# Mutating a minibinder against an archaeal YkgJ family protein

The surface this binder covers combines a helical face, neighboring strands and loops rich in basic residues. It belongs to an archaeal YkgJ family cysteine cluster protein, and the binder is a 74-residue miniprotein.

Target sequence: MSISPSITNSCKGCTARCCRGLAVVLTIPEAKRMVKELGLAPEDFLEFTANVNSRETPHYPLLVQRQGTVEEYFIVLKRKRGVDCVFLQDDLACGIYPNRPHVCRLYPFDLGGKNVKKHALCPVKFEREEGTEKVAEQLRRELLEHGRLAREWHGKFGNEAPDIKRFGEYFGD

Starting binder: MKLKDLSIDELYFLYTYIALYFDFGEPSEEDQSFEEDIEELKKNPEKVLEDMKEWFEDEISDEDFEKIKEFLNS

Predicted structure:
């Protein structure tokens, strides 16, 4: 049982700020895992975007090389109503809480799971769950695999803007 | 030498290193840009190169490694 949701979320919705204003960036392995676990089509909850705040976004893009330039794209959870994570419910609870991405499980901690980020948007009163360091270690391992898969993806599709349907078809097996 | 002169594979090794180094290892300033992360790496290229050999092993080719070395020392 996680003790974080009731402590970390207030009734005001501002404590859901990470769900309402931040890009939730995923690694390729995590996107693949979530497609399986949620039983949803990738296009229902994922998208590619180039428009992220680079200072607050984990930096694991997919690169697209076109016309002599290199562009960065990120796999993110889709938004609804412009700003809200697609899974944010009207009562400000996460509709996929047990299946949350690693970055959501770690926030407001840094990706190493050790320190609360200086400018975290959540209430400060957190207690680290026993599994927090394990989540961070899993994400660390995923970054190496992400790099390999991203290079593989680039070799096949890297001269075109990335397409979430193609992503689902290529990695969906 | 500029970032754009690196191959896609070389860029991916560099991006992966930066994520692992700054997000999971040494803390960076939270308002530090990607370009500022690069400049920080250039302060000790020997460490970066040692880490890359250890972390990426045979995945990083000698050609890519030498290009990254040239970039970090530029």
């Amino acid at each position: 049982m996680s003790i974080s949701p009731s402590i970390t979320n207030s009734c005001k919705g501002c404590t859901a700020r990470c769900c309402r204003g931040l890009a939730v960036v995923l690694t390729i392995p995590e996107a693949k895992r979530m497609v399986k676990e949620l039983g949803l089509a990738p296009e229902d909850f994922l998208e590619f975007t180039a428009n992220v705040n680079s200072r607050e976004t984990p930096h694991y893009p997919l690169l697209v090389q076109r016309q002599g330039t290199v562009e960065e794209y990120f796999i993110v959870l889709k938004r609804k109503r412009g700003v809200d994570c697609v899974f944010l419910q009207d009562d400000l609870a996460c509709g996929i809480y047990p299946n949350r991405p690693h970055v959501c499980r770690l926030y407001p901690f840094d990706l190493g799971g050790k320190n609360v980020k200086k400018h975290a948007l959540c209430p400060v009163k957190f207690e680290r769950e026993e599994g927090t360091e394990k989540v961070a270690e899993q994400l660390r391992r995923e970054l190496l695999e992400h790099g390999r898969l991203a290079r593989e993806w680039h070799g096949k599709f890297g001269n075109e803007a990335p397409d979430i349907k193609r992503f689902g078809e290529y990695f969906g097996d | 030498m500029k970032l754009k002169d690196l191959s896609i594979d070389e860029l991916y090794f560099l991006y992966t290193y930066i994520a692992l180094y700054f997000d999971f290892g040494e803390p960076s300033e939270e308002d530090q840009s990607f370009e500022e992360d690069i400049e920080e790496l250039k302060k000790n290229p020997e460490k970066v190169l040692e880490d890359m050999k250890e972390w990426f092993e045979d995945e990083i080719s000698d050609e890519d490694f030498e290009k990254i070395k040239e970039f970090l020392n530029s």

All structures and binding effects here are computed, and only experiments could confirm them. Each step mutates the best design so far, called the template. Mutations always refer to the binder.

## Step 1: E30I

Loop residue Glu30 lies against the target's Lys117 and Lys118, hydrogen-bonding to the latter's backbone. What happens when it becomes isoleucine?

The mutation is predicted to be neutral, so the template stays. Ile30 leaves the lysines and only grazes the target's Arg55. New contacts elsewhere, including binder Thr16 with target Leu144, may offset the loss.

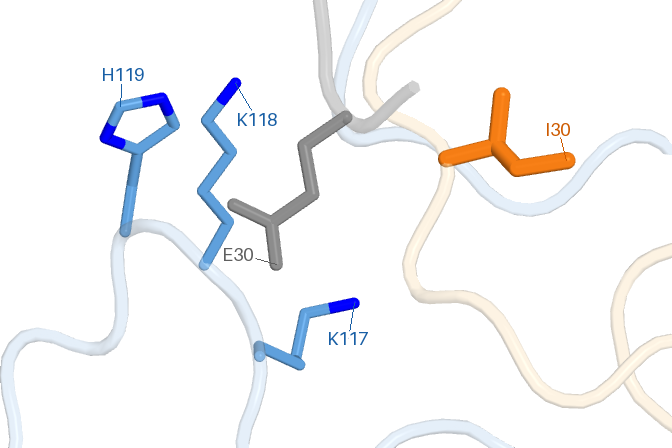
E30I beside the target's Lys117, Lys118 and His119, with the old side chain gray, the new one orange and target residues blue. Dashes in these pictures mark polar contacts in a single prediction; the discussion ignores those that don't recur across predictions.

## Step 2: E29S

Glu29, in the same loop, only brushes the target's Lys118. How does a small, uncharged serine compare?

E29S is predicted to strengthen binding and enters the template. Ser29 makes no lasting target contact, but binder Asp31 gains a salt bridge to Lys118. The benefit is probably indirect, with the loop settling so that another acid reaches the lysine.

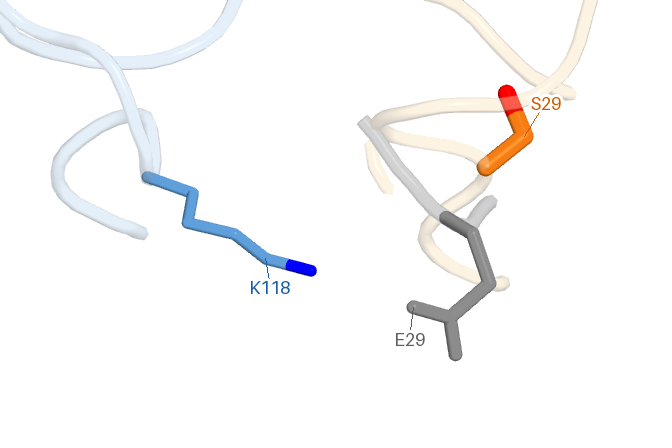
E29S near the target's Lys118.

## Step 3: Y12W

Tyr12, in the first helix, sits among the target's Leu62, Leu63, Ala150 and Arg151 and hydrogen-bonds to the Leu63 backbone. Does tryptophan suit this site?

The result is a large predicted loss, and Tyr12 stays. Trp12 additionally reaches the target's Pro61, His146 and Gly147, but the hydrogen bond disappears. Binder Phe13 loses its contact with target Arg151, and binder Glu59 its salt bridge there, although Asp9 gains one. The larger ring likely disturbs the fit despite touching more.

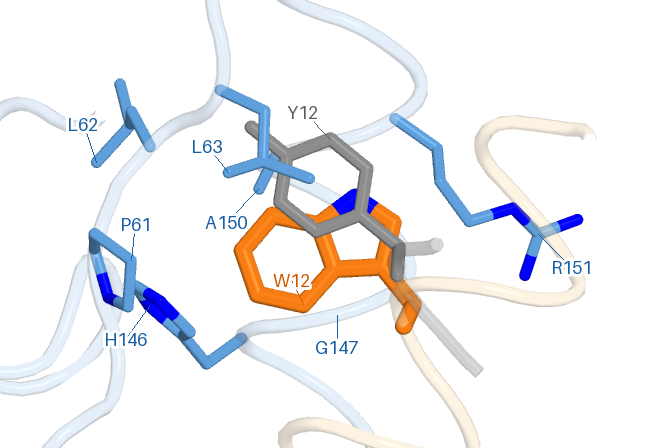
Y12W among the target's Pro61, Leu62, Leu63, His146, Gly147, Ala150 and Arg151.

## Step 4: D31Y

Loop residue Asp31 forms a salt bridge with the target's Lys118 and a hydrogen bond with His119. What does tyrosine do here?

Predicted binding is about the same, and the template is unchanged. Tyr31 gives up both interactions and skims the target's Ser54, Arg55 and His59. The salt bridge thus seems dispensable, a reason for caution about crediting it with the predicted gain from E29S.

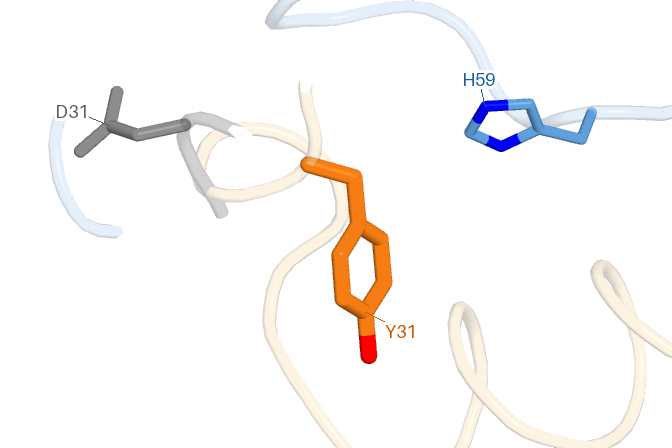
D31Y near the target's His59, with the old binder laid onto the new pose.

## Step 5: Y12E

Tyr12 bridges the target's Leu62 and Leu63 on a strand and Ala150 and Arg151 on a helix. What if it becomes glutamate?

Y12E is predicted to be neutral and is not kept. Glu12 still touches Leu63 and Arg151 but lacks the backbone hydrogen bond, so losing that bond alone is unlikely to explain the tryptophan result. A flexible acid near arginine may compensate electrostatically, though no salt bridge appears.

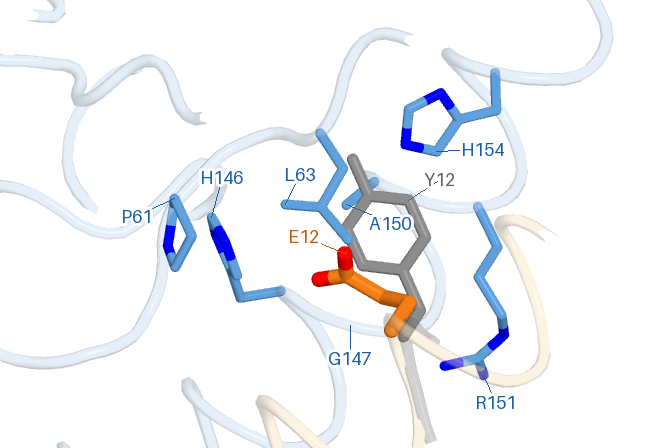
Y12E with the target's Leu63, Ala150, Arg151 and surrounding residues.

## Step 6: Y12W + E59Q

Tyr12 contacts the target's Leu62, Leu63, Ala150 and Arg151, while binder loop residue Glu59 forms salt bridges with Arg148 and Arg151. How do tryptophan and glutamine fare together?

The pair is predicted to diminish binding sharply and is discarded. Trp12 keeps those neighbors without the backbone hydrogen bond, and Gln59 makes only a hydrogen bond to Arg151. Since Y12W alone gives a large predicted loss, the cost of removing Glu59's charge remains unknown.

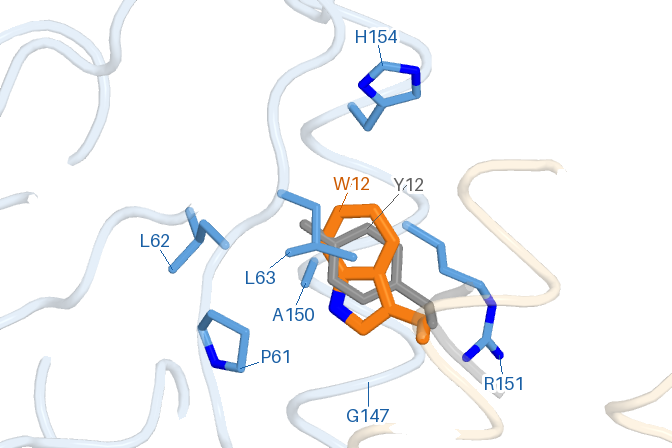
Y12W, from Y12W + E59Q, with the target's Leu62, Leu63, Ala150, Arg151 and nearby residues.

## Step 7: F13R + F34Y

Phe13, in the first helix, rests against the target's Arg151, and Phe34, in the second, against His59. What follows from arginine and tyrosine in their places?

The combination is predicted to be strongly deleterious, so the template stands. The binder cannot be placed reliably, leaving no new contacts to interpret. Repulsion between Arg13 and the target's Arg151 is plausible, but neither mutation is tested alone.

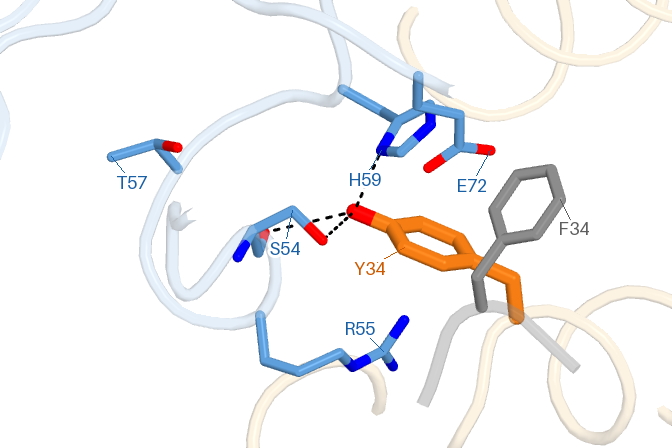
F34Y, from F13R + F34Y, with the target's Ser54, Arg55, Thr57, His59 and Glu72.

## Step 8: D23L

Asp23, in the first helix, touches the target's Leu111 and hydrogen-bonds to the backbones of His59 and Leu111. How does leucine, similar in shape but nonpolar, compare?

The exchange is predicted to be neutral, and Asp23 remains. Leu23 loses the hydrogen bonds but nestles against the target's Pro58 and Leu111, while binder Ala19 meets target Leu143. Hydrophobic contact apparently substitutes for polar bonding.

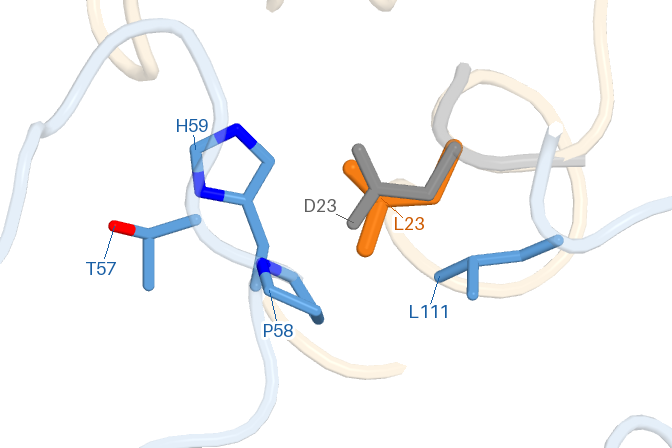
D23L beside the target's Thr57, Pro58, His59 and Leu111.

## Step 9: Y15T

From the first helix, Tyr15 spans the target's His59, Pro61, Leu63 and Glu72, hydrogen-bonding to the glutamate. What is the effect of threonine?

Y15T is predicted to weaken binding and is dropped. Of those partners, Thr15 retains only Pro61. It is probably too short to cover this patch or reach Glu72, and small additions elsewhere, such as binder Tyr12 meeting target His154, do not make up the difference.

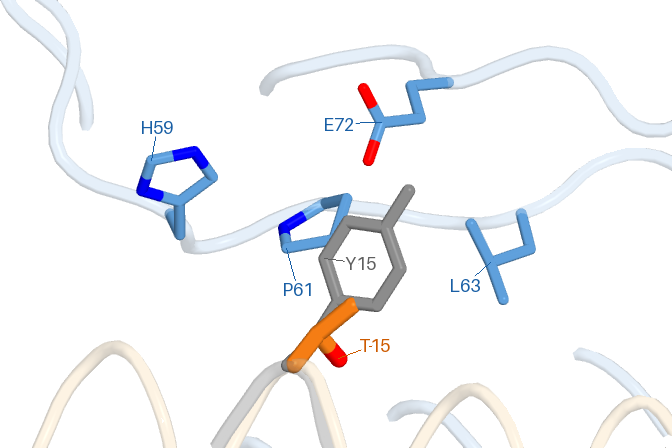
Y15T with the target's His59, Pro61, Leu63 and Glu72.

## Step 10: L11E

Leu11, also in the first helix, leans on the target's strand residues Leu63 and Val70. How does glutamate behave there?

A large predicted loss follows, so Leu11 stays. Glu11 makes only faint contact with either residue. The likely cost is twofold: hydrophobic packing is lost, and a carboxylate faces side chains that cannot balance its charge.

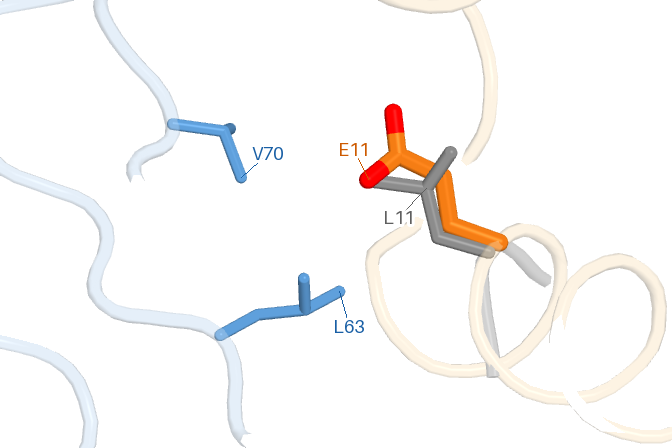
L11E opposite the target's Leu63 and Val70.

## Step 11: F24Y

Phe24, late in the first helix, contacts the target's Leu111, Gly112, Leu139, Arg140 and Leu143. What does adding a hydroxyl change?

The predicted effect is neutral, and the template keeps phenylalanine. Tyr24 trades Leu139 and Leu143 for Ala136 and forms a backbone hydrogen bond with Gly112, while binder Asp23 lets go of Leu111. The site seems to accommodate either ring through a small shift.

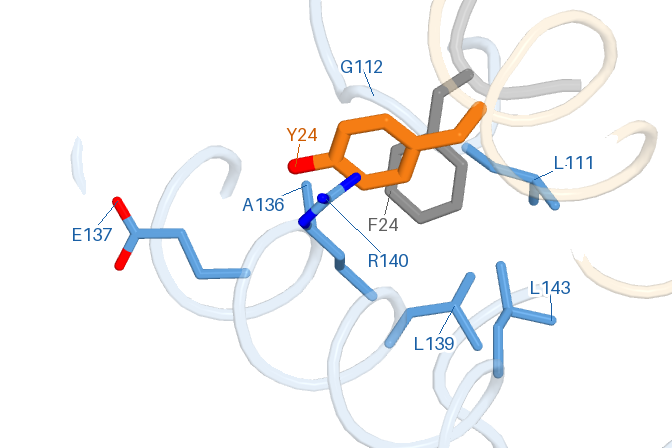
F24Y among the target's Leu111, Gly112, Ala136, Glu137, Leu139, Arg140 and Leu143.

## Step 12: F34L

Phe34 lies against the target's His59. Does it matter whether this side chain is aromatic or a leucine?

F34L is predicted to be neutral and is not adopted. Leu34 still touches His59, so the ring appears unnecessary. Elsewhere, binder Glu36 gains a salt bridge to target Arg55, and binder Asp23 loses its backbone bond to target Leu111.

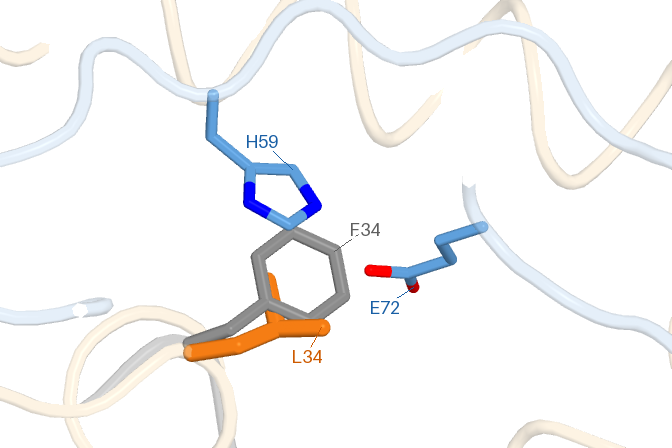
F34L near the target's His59 and Glu72.

## Step 13: Y12D + F13K

Tyr12 and Phe13 both contact the target's Arg151, with Tyr12 also reaching Leu62, Leu63 and Ala150. What happens when they become aspartate and lysine?

Together they are predicted to weaken binding greatly, and both are rejected. No trustworthy binding arrangement emerges. The tolerance of Glu12 and the result with Arg13 cast suspicion on a positive charge at position 13, but the shorter Asp12 could also be responsible.

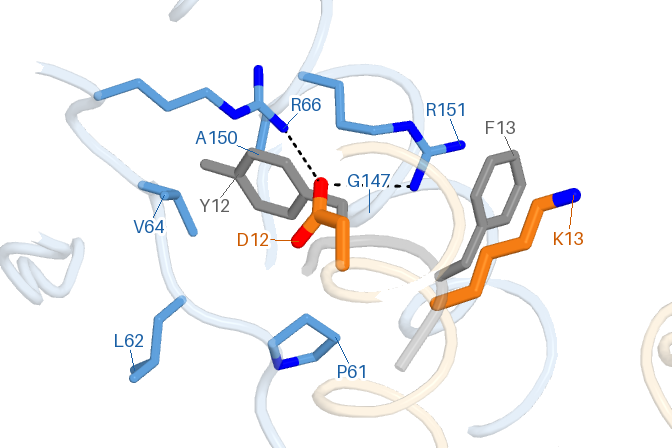
Y12D + F13K with the target's Pro61, Leu62, Val64, Arg66, Gly147, Ala150 and Arg151.

## Step 14: Q32M

Loop residue Gln32 makes only glancing contact with the target's Arg55. How does methionine fare?

Q32M is predicted to be beneficial and joins the template. Met32 is just as marginal at Arg55, so its own contacts do not explain the result. Binder Glu36 forms a salt bridge with Arg55, and target His59 gains contact with binder Asp23 while losing Phe34. A loop rearrangement may contribute, though the same bridge accompanies the neutral F34L.

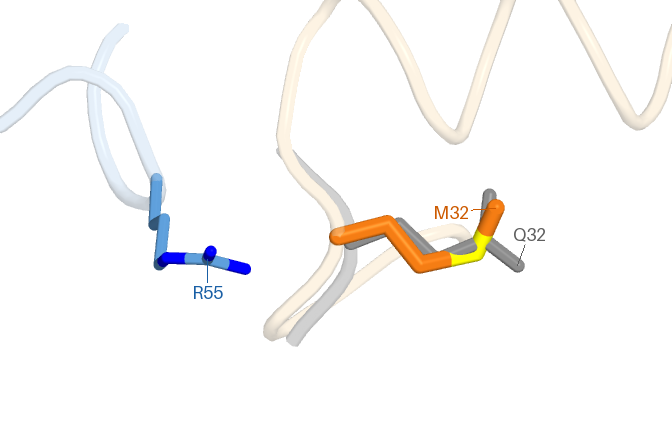
Q32M near the target's Arg55.

## Step 15: T16I + D37L

Thr16, in the first helix, lightly touches the target's Leu143, Leu144 and Gly147. Asp37, in the second, just reaches the target's His59. What do isoleucine and leucine bring?

The pair is predicted to boost binding and becomes the template. Ile16 settles against Gly147, whose lack of a side chain leaves room, and Leu37 against His59. Both probably turn loose polar contacts into closer nonpolar packing, but their contributions cannot be separated.

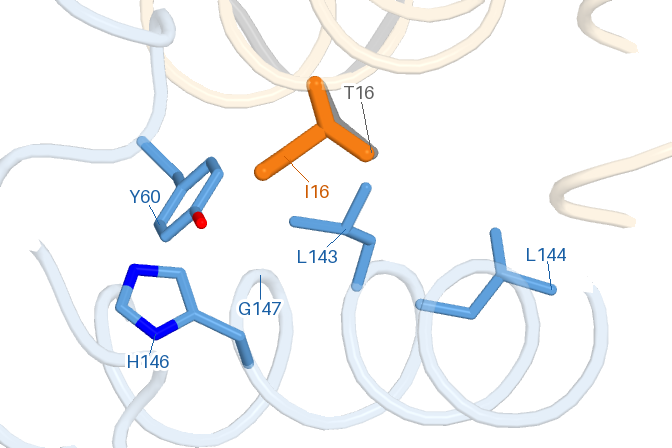
T16I, from T16I + D37L, with the target's Tyr60, Leu143, Leu144, His146 and Gly147.

## The resulting design

The best design carries T16I, E29S, Q32M and D37L. It shows a large predicted gain over the start, with a confidently modelled interface.

Final binder: MKLKDLSIDELYFLYIYIALYFDFGEPSSEDMSFEELIEELKKNPEKVLEDMKEWFEDEISDEDFEKIKEFLNS

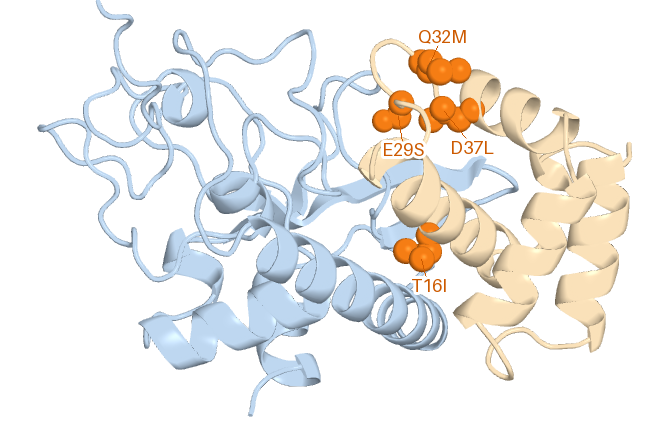
The whole final complex, with the target pale blue, the binder pale orange and side chains that differ from the start as orange spheres.

## What this target wants

The predictions favor an interface carried by the binder's first helix. Position 11 suits a hydrophobic side chain against the target's Leu63 and Val70, and position 15 a tyrosine reaching across Pro61 to Glu72. Position 12 accepts tyrosine or glutamate, position 23 aspartate or leucine, and position 24 phenylalanine or tyrosine. Phe13 is worth keeping beside the target's Arg151.

Beyond these, the predictions favor Ile16 and Leu37 together, facing the target's Gly147 and His59, and Ser29 and Met32 in the loop, probably for indirect reasons. Binder acids pair with the target's Arg55, Lys118, Arg148 and Arg151, but none is shown to be essential, and Glu30 and Asp31 are each replaceable.

The predictions argue against an acid at binder position 11, tryptophan at 12 and a short side chain like threonine at 15. A positive charge at 13 is also suspect, although it appears only alongside other mutations.